Engineer: The target is the TGS domain of threonine--tRNA ligase from Mycobacterium avium.

Target sequence: MTVPATDSWPAPIRVPAGTTAAAAVRDAGLPGRGAPDAVVVVRDASGTLRDLSWVPDTDAEVVPVA

Starting antibody Fv, numbered sequentially along each chain: VH: DVQLVESGGGLVQPGGSRKLSCAASGFTFSDYAMHWVRQAPEKGLEWVAYISEGGSTTYYADTVKGRFTISRDNPKNTLFLQMTSLRSEDTAMYYCAREGGSGSSYNLALDVWGAGTTVTVSS VL: DIQLTQSPASLAVSLGQRVTISCRASESVSVSGLSFLQWYQQKPGQPPKLLIYAASNLESGVPARFSGSGSGTDFSLNIHPVEEDDIAMYFCQQSFKMPWTFGGGTKLEIK

The predicted pose of the binder on its target:
């Protein structure tokens, strides 16, 4: 279940180790590249911004930002 | 009339506690992440804490981690900073600040600030 | 933590001149062609006021004589022409990663 609209995006999206943030964003059903509101930047659990090409070494969670 | 008003500052002894409040008006408070930023007398700005729109995610500066707790009450349009184990280096003007908000897709800026409330930690 | 180094620490210029304030980040604050670097103005006795967000975007209501540029680690705030109302401290700030950090500030005075 997604978090209500009281946060900037639904609940954190899981990014399995060795996969891209892009794949996780797409699998979560969020607006893709080319859409006017497409996700292009996510924030990881440490509070660092990552682009969608990011591939974590261990299972991670991200929140879409921009 | 977007406005943030801090309160709860004052003189406190080292080791003491203080809870700051920030009353928000003129915008939908629950749509915005919120921050605390402080400024020691005649010094620069130091980011203190972050809380997400719904309150589920927080981050803290290392200088306050374990001692300060940021929280929010969205129905009451109020942001809080609970401070404990206060030290003289916590003496500062404390600002609440709103993240985002000018209609840009890059709303990771502090676009609205309160006037601040002063906390003075003195023995 | 990302350190932001501003230069100069202070300067005094004549009305109508151009001012350039530099902000250098200890690591990149840019990703996906976006730069997470802001500029704020602070006048004595007032809170900071947002001038520029995302390196180069002018906040609503800020005069066009303010502009920002840069990417990666090197950023600049430009003021031209300088007016008396611009006497203030100026701070850069990054929102690329937690903890968010500010530059040490630049004091602008009019001669």
């Amino acid at each position: 279940m997604t978090v209500p609209a009281t946060d900037s995006w639904p609940a954190p999206i899981r990014v399995p180790a060795g996969t891209t943030a892009a794949a996780a964003v797409r699998d979560a059903g969020l607006p893709g590249r080319g859409a006017p509101d497409a996700v292009v930047v996510v924030r990881d659990a440490s509070g660092t911004l990552r682009d969608l090409s990011w591939v974590p070494d261990t299972d991670a969670e991200v929140v879409p930002v921009a | 009339d977007v406005q943030l008003v801090e309160s709860g500052g004052g003189l406190v002894q080292p080791g003491g506690s203080r809870k700051l409040s920030c009353a928000a008006s003129g915008f939908t408070f629950s749509d915005y992440a919120m921050h605390w930023v402080r400024q020691a007398p005649e010094k620069g700005l130091e980011w203190v804490a972050y809380i997400s729109e719904g309150g589920s995610t927080t981050y803290y500066a290392d200088t306050v981690k374990g001692r300060f707790t940021i929280s929010r009450d969205n129905p009451k349009n109020t942001l809080f900073l609970q401070m404990t184990s206060l030290r003289s280096e916590d003496t500062a003007m404390y600002y609440c600040a709103r993240e985002g908000g000018s209609g840009s897709s890059y709303n990771l800026a502090l676009d609205v600030w309160g006037a601040g409330t002063t906390v003075t930690v003195s023995s | 933590d990302i350190q932001l180094t501003q230069s100069p620490a202070s300067l005094a210029v004549s009305l109508g001149q151009r001012v350039t304030i530099s902000c250098r980040a200890s690591e990149s604050v840019s990703v996906s062609g976006l730069s997470f670097l802001q500029w704020y103005q602070q006048k004595p006795g007032q809170p900071p006021k947002l001038l520029i967000y995302a390196a180069s975007n002018l906040e609503s209501g800020v005069p066009a004589r303010f502009s920002g540029s840069g990417s990666g680690t090197d950023f600049s705030l430009n003021i031209h022409p300088v007016e008396e109302d611009d006497i203030a401290m100026y701070f850069c700030q990054q929102s690329f990663k937690m903890p968010w950090t500010f530059g040490g500030g630049t004091k602008l005075e009019i001669k």

Analyst: All structures and binding outcomes here are computed predictions, not measurements.

Engineer: What about heavy E53N+G54Q+G103Q? The first two positions graze target Asp7, and the third has no steady contact.

Analyst: Predicted binding is stronger, making this the template. Heavy Gln54 rests against target Asp7, while the other two make no lasting contact. Removing a negative charge near that aspartate may also help.

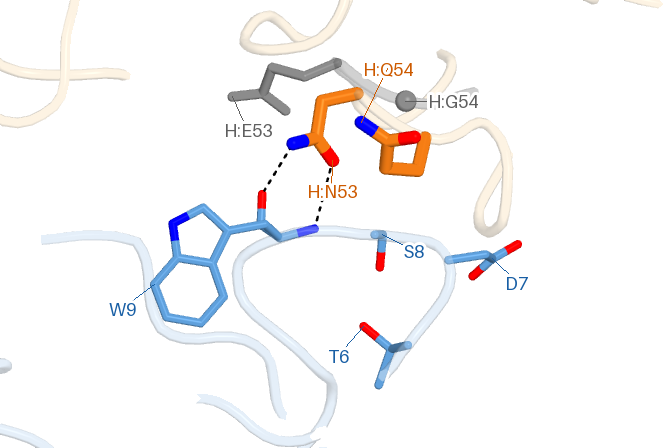
Heavy E53N+G54Q near target Asp7, with old side chains gray, new ones orange and target residues blue. Here and below, any dashes link polar atoms that lie close in one sampled model; only those that persist from model to model count as bonds in the text.

Engineer: And heavy Q54H with light F96W+K97S+W100E? Heavy Gln54 meets target Asp7. Light Phe96 contacts target Thr48 and Leu49, light Lys97 meets Thr48, and light Trp100 brushes Arg43.

Analyst: Predicted affinity is far lower. No reliable binding position emerges, so the cause is unclear.

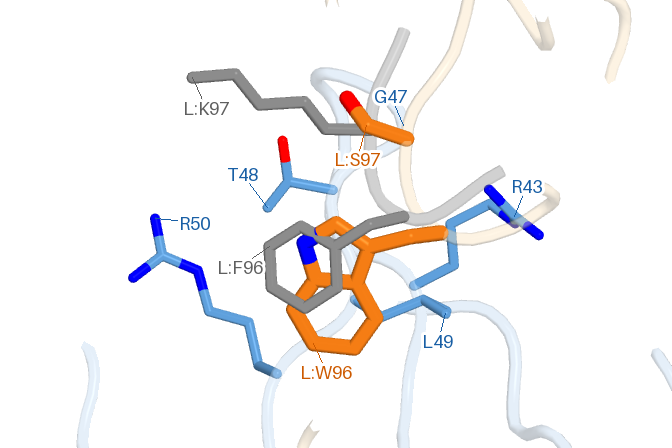
Light F96W+K97S beside target Thr48 and Leu49.

Engineer: Next is heavy N53D+Q54G+E99R with light S95N. Heavy Asn53 is free, Gln54 meets target Asp7, and heavy Glu99 forms a salt bridge with target Arg43. Light Ser95 grazes target Leu49.

Analyst: Predicted binding is much weaker, and the placement is uncertain. An arginine facing target Arg43 could turn attraction into repulsion.

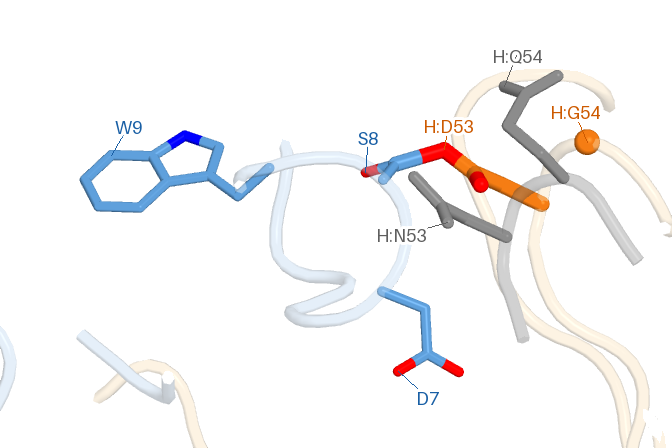
Heavy N53D+Q54G near target Asp7, Ser8 and Trp9.

Engineer: How does heavy Q54K+S56N+Y59M fare? Gln54 touches target Asp7, and Ser56 hydrogen-bonds to it. Heavy Tyr59 lies along target residues 44 to 47, hydrogen-bonding to their backbone.

Analyst: Predicted affinity decreases. Both Asp7 contacts disappear. Heavy Met59 still meets target Ser46 and Gly47, but lacks the hydroxyl that probably secured this turn.

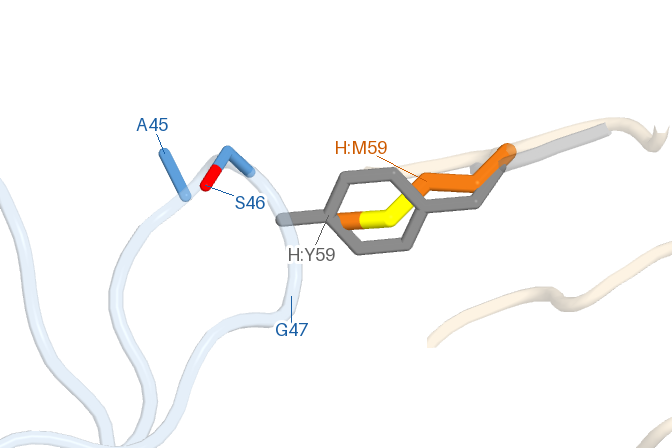
Heavy Y59M by target Ala45, Ser46 and Gly47, with the old binder overlaid on the new pose.

Engineer: Consider heavy Q54G+Q103G+Y106V with light K97T. Heavy Gln54 contacts target Asp7, heavy Gln103 is free, and heavy Tyr106 skims target Ala66. Light Lys97 leans on target Thr48.

Analyst: Predicted affinity increases, and this becomes the template. Light Thr97 adds a hydrogen bond to target Thr48, heavy Val106 settles against Ala66, and light Val31 reaches Arg50. Shorter, branched side chains may fit better here. The restored glycines make no steady contact, leaving heavy Asn53 from the first design.

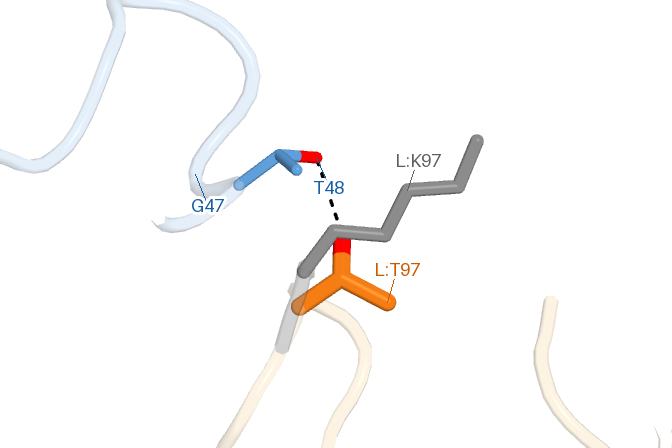
Light K97T beside target Gly47 and Thr48.

Engineer: What of heavy G55D+S56D+L108I with light S95R? The first two lack steady contacts, heavy Leu108 touches target Leu49 and Val65, and light Ser95 grazes Leu49.

Analyst: Predicted binding is far weaker, with no dependable pose. Light Arg95 might crowd or repel target Arg43.

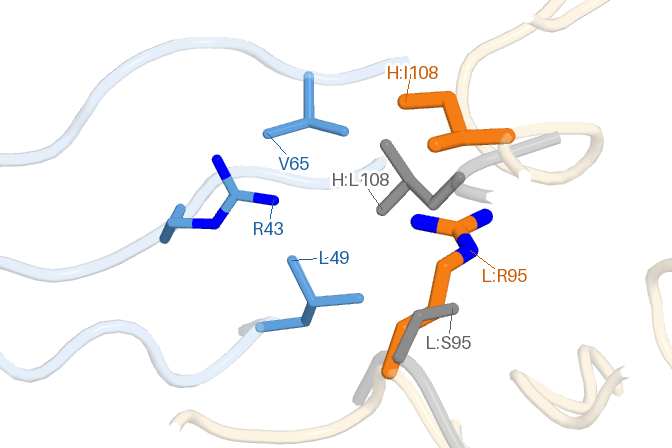
Heavy L108I and light S95R overlaid on the earlier pose, near target Arg43, Leu49 and Val65.

Engineer: Then heavy T28Y with light S95Y+F96V? Heavy Thr28 is free and light Ser95 skims target Leu49. Light Phe96 covers target Thr48 and Leu49, pairing backbones with the latter.

Analyst: Predicted affinity drops sharply, although heavy Glu99 gains a salt bridge to target Arg43. Light Val96 keeps the backbone bond but loses the packing, and light Tyr95 only brushes the target. The missing ring may matter.

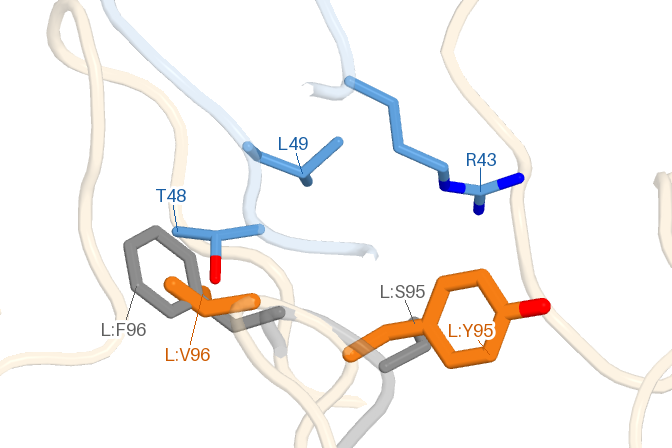
Light F96V+S95Y near target Arg43, Thr48 and Leu49.

Engineer: Take heavy S30I with light S32Y+L34I. Heavy Ser30 is free, light Ser32 hydrogen-bonds to target Val40's backbone, and light Leu34 grazes Val40 and Val41.

Analyst: Predicted binding is weaker. Light Tyr32 lies against target Val40 and Asp51 without that bond, and light Phe36 loses Val41. New heavy contacts with target Trp9 apparently cannot compensate.

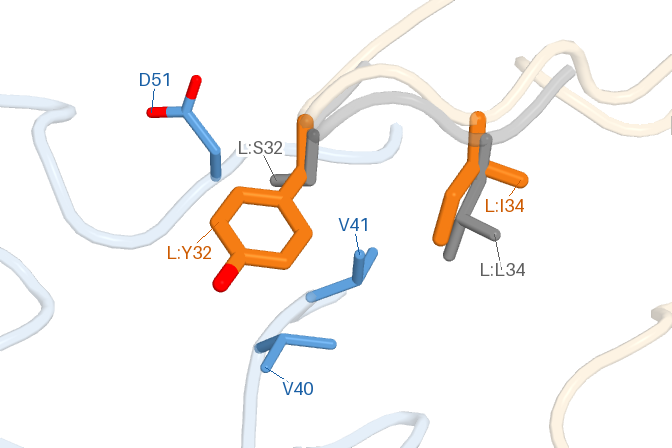
Light S32Y+L34I by target Val40, Val41 and Asp51.

Engineer: And heavy Y50W+S56T with light L34F+F36V? Heavy Tyr50 brushes target Arg43, and heavy Ser56 is free. Light Leu34 skims target Val40 and Val41, while light Phe36 spans Val41 and Leu49.

Analyst: Predicted affinity is about unchanged, so the template stays. Light Val36 keeps only target Leu49, but light Phe34 takes over Val41, perhaps offsetting the loss. Heavy Trp50 rests on target Arg43.

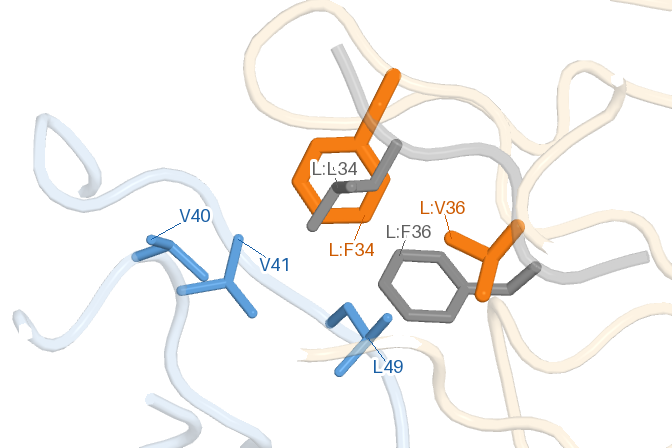
Light F36V+L34F near target Val40, Val41 and Leu49.

Engineer: What about heavy V106N with light S95I+T97M? Heavy Val106 meets target Ala66, light Ser95 grazes target Leu49, and light Thr97 hydrogen-bonds to Thr48.

Analyst: Predicted affinity is much lower, and the complex is poorly defined. Losing a hydroxyl and a nonpolar contact could both contribute.

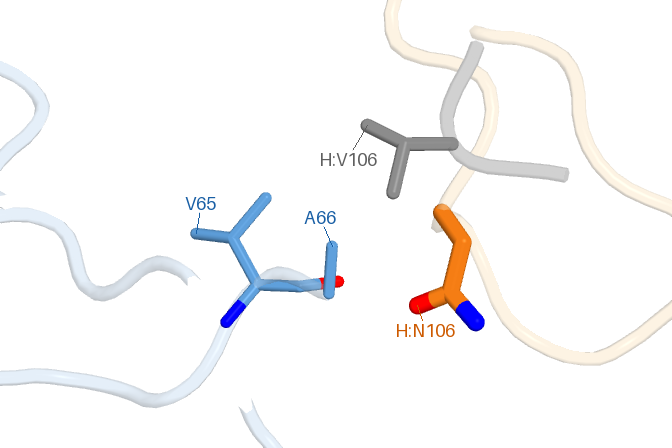
Heavy V106N overlaid on the earlier pose, beside target Val65 and Ala66.

Engineer: Now light V31F+S95Q+F96H. Val31 touches target Val41, Arg50 and Asp51, Ser95 skims target Leu49, and Phe96 holds Thr48 and Leu49.

Analyst: Predicted binding is much weaker. The binder shifts, and the backbones of light Gln95 and His96 bond to target Arg43. Hydrogen bonds to target Val40, Thr48 and Leu49 vanish, suggesting that added bulk displaces the light loops.

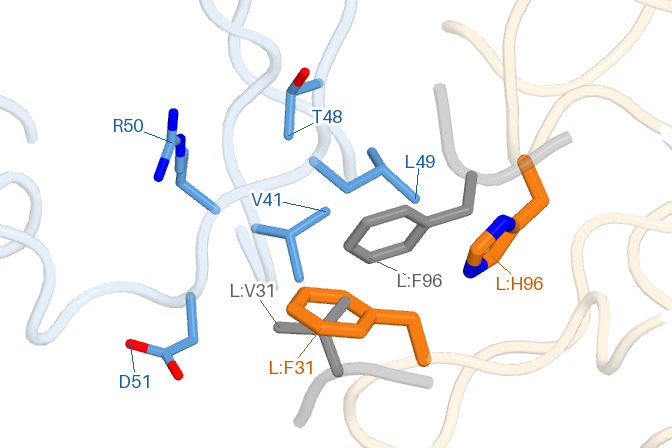
Light V31F+F96H near target Val41 and Thr48 through Asp51.

Engineer: How about heavy T57V+A109G with light L34I+W100L? Neither heavy residue has a steady contact. Light Leu34 grazes target Val40 and Val41, and light Trp100 brushes Arg43.

Analyst: Predicted affinity is higher, giving a new template. Heavy Val57 nestles against target Pro12 and Val63, a nonpolar patch that plausibly prefers a methyl to a hydroxyl. Heavy Tyr59 gains target Arg43 but keeps only its Asp44 hydrogen bond, and heavy Val106 reaches Val40. The other mutations make little or no contact, though they may reshape the loops.

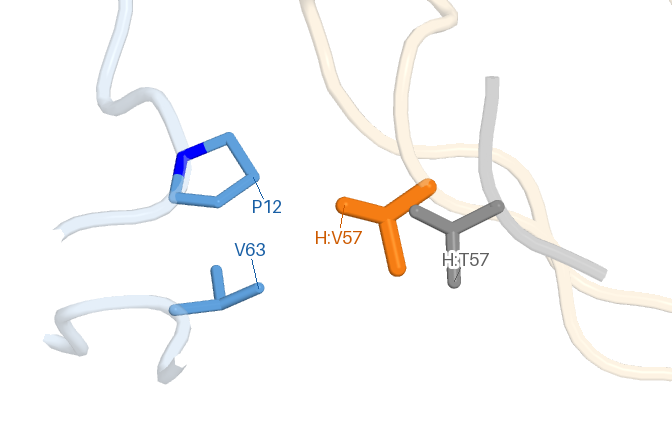
Heavy T57V beside target Pro12 and Val63.

Engineer: Next, heavy T28N+Y59I with light F36I. Heavy Thr28 is free, while heavy Tyr59 contacts target Arg43, Asp44 and Gly47. Light Phe36 spans target Val41 and Leu49.

Analyst: Predicted affinity decreases. The binder moves, leaving heavy Ile59 against target Ser46 and light Ile36 against Leu49 alone. Losing both rings and the Asp44 bond probably loosens the fit.

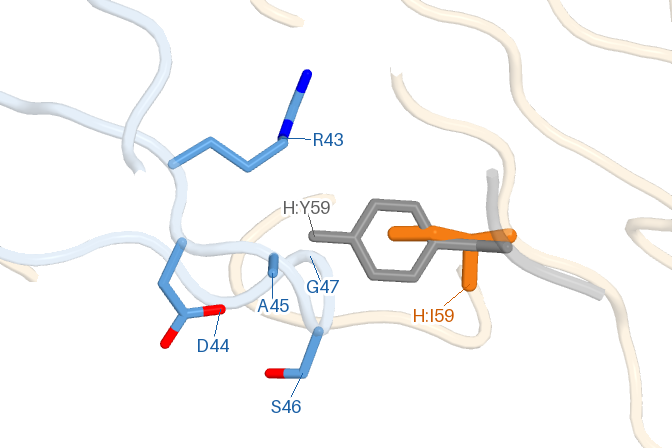
Heavy Y59I near target Arg43 through Gly47.

Engineer: And heavy D31N+Y59E with light S32R+S95Q? Heavy Asp31 is free, and heavy Tyr59 bonds to target Asp44. Light Ser32 now hydrogen-bonds to target Asp51, and light Ser95's backbone to Arg43.

Analyst: Predicted binding is far weaker. Without a trustworthy pose, even a salt bridge from light Arg32 to target Asp51 remains speculation.

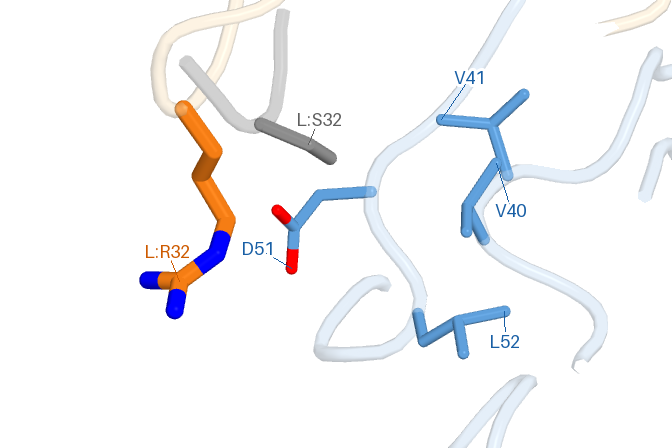
Light S32R overlaid on the earlier pose, near target Val40 and Asp51.

Engineer: What does light F36S+F96Y+T97E do? Phe36 covers target Val41 and Leu49, Phe96 holds target Thr48 and Leu49, and Thr97 bonds to Thr48.

Analyst: It lowers predicted affinity. Light Tyr96 preserves the contacts, so the likelier costs are light Ser36, which hardly reaches target Leu49, and light Glu97, which loses the hydrogen bond.

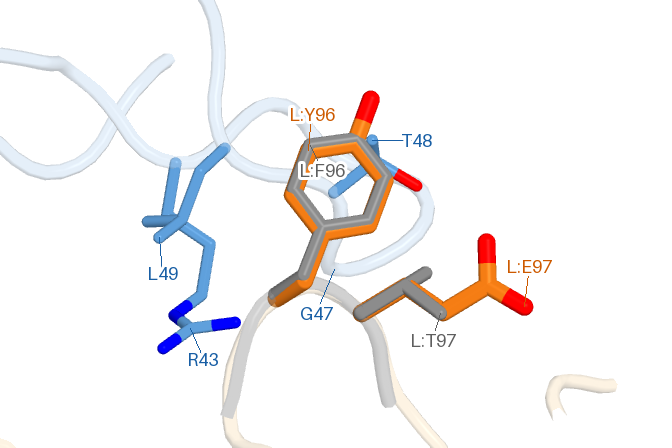
Light F96Y+T97E beside target Thr48 and Leu49.

Engineer: Consider heavy D31E+G103Y with light V31I+S32I. Both heavy positions are free. Light Val31 meets target Leu49 through Asp51, and light Ser32 bonds to Asp51.

Analyst: Predicted binding is weaker, even though heavy Tyr103 reaches target Trp9, Asp37 and Ala66. Light Ile32 trades its hydrogen bond for packing, light Ile31 loses target Leu49, and light Phe36 loses Val41. That loop may be crowded.

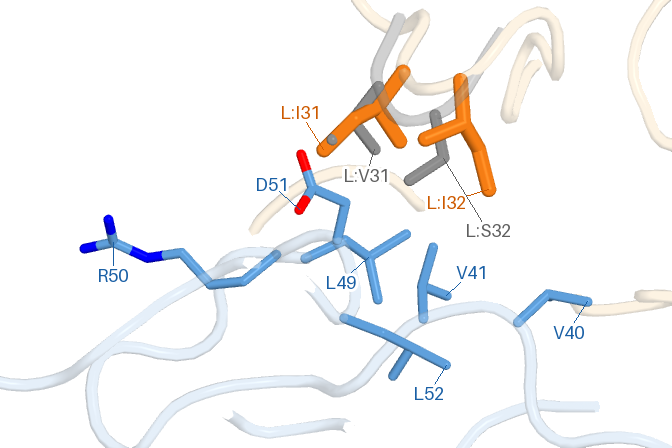
Light V31I+S32I near target Val40, Val41 and Leu49 through Leu52.

Engineer: Then heavy L108M with light S32A+M98Y? Heavy Leu108 touches target Val65, and light Ser32 bonds to target Asp51. Light Met98 contacts target Arg43 and pairs backbones with Gly47.

Analyst: Predicted affinity falls steeply. Heavy Met108 and light Tyr98 retain those contacts, but light Ala32 cannot make the hydrogen bond and heavy Val106 loses target Val40. These changes don't clearly explain so large a drop.

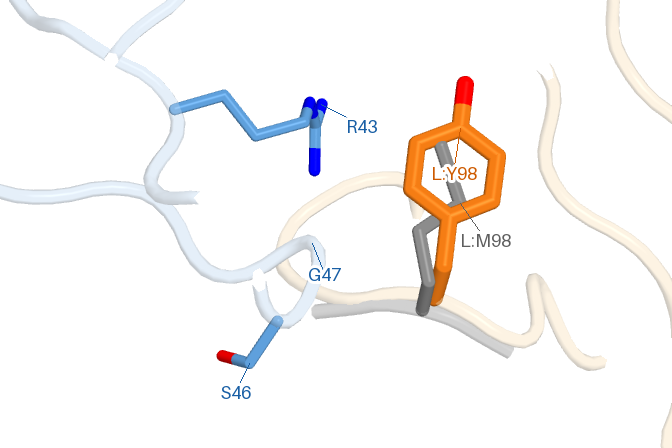
Light M98Y by target Arg43, Ser46 and Gly47.

Engineer: What about heavy S30T+D31E+S56T with light S32D? Of the heavy residues, only Ser56 grazes the target, at Pro12. Light Ser32 bonds to target Asp51.

Analyst: Predicted affinity is lower. Light Asp32 sits against target Asp51 without the bond, probably repelling it, and light Val31 loses Leu49.

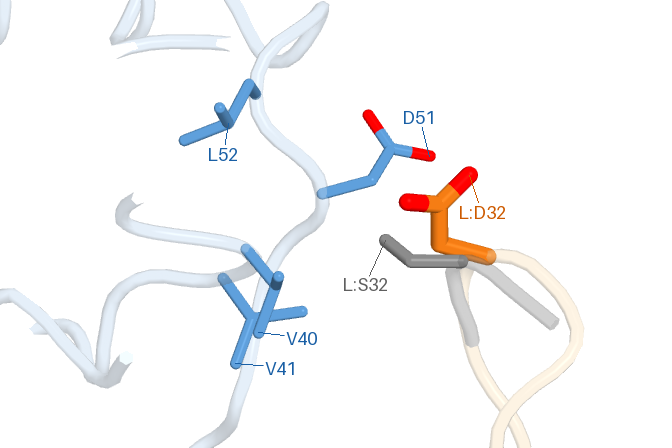
Light S32D near target Val40, Val41 and Asp51.

Engineer: Which design is best overall?

Analyst: The one carrying heavy E53N+T57V+Y106V+A109G and light L34I+K97T+W100L. Its predicted binding is far stronger than the starting antibody's, with a confidently modelled interface.

Final sequences: VH: DVQLVESGGGLVQPGGSRKLSCAASGFTFSDYAMHWVRQAPEKGLEWVAYISNGGSVTYYADTVKGRFTISRDNPKNTLFLQMTSLRSEDTAMYYCAREGGSGSSVNLGLDVWGAGTTVTVSS VL: DIQLTQSPASLAVSLGQRVTISCRASESVSVSGISFLQWYQQKPGQPPKLLIYAASNLESGVPARFSGSGSGTDFSLNIHPVEEDDIAMYFCQQSFTMPLTFGGGTKLEIK

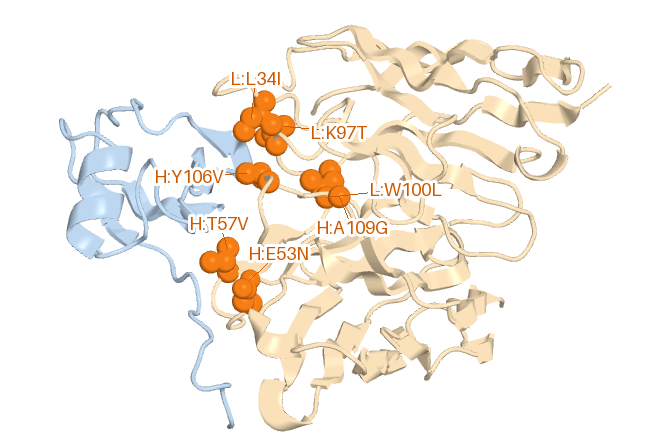
The final complex, with the target pale blue, the binder pale orange and changed side chains as orange spheres.

Engineer: So what does this target want?

Analyst: The predictions favor light residues 96 to 98 pairing backbones with target Gly47 and Leu49, with an aromatic at 96 and threonine at 97 bonding to target Thr48. Heavy Tyr59 anchors the neighboring turn at target Asp44, and light Ser32 offers a small hydroxyl to target Asp51.

Nonpolar side chains complete the modelled fit: heavy Val57 on target Pro12 and Val63, heavy Val106 on Val40, heavy Leu108 on Val65, and light Val31 and Phe36 around Leu49. Target Val41 seems to want a ring from light position 36 or 34.

Avoid enlarging light Ser95, replacing light Ser32 or heavy Tyr59, and placing like charges opposite target Arg43 or Asp51. Since mutations always come in groups, each preference remains an inference.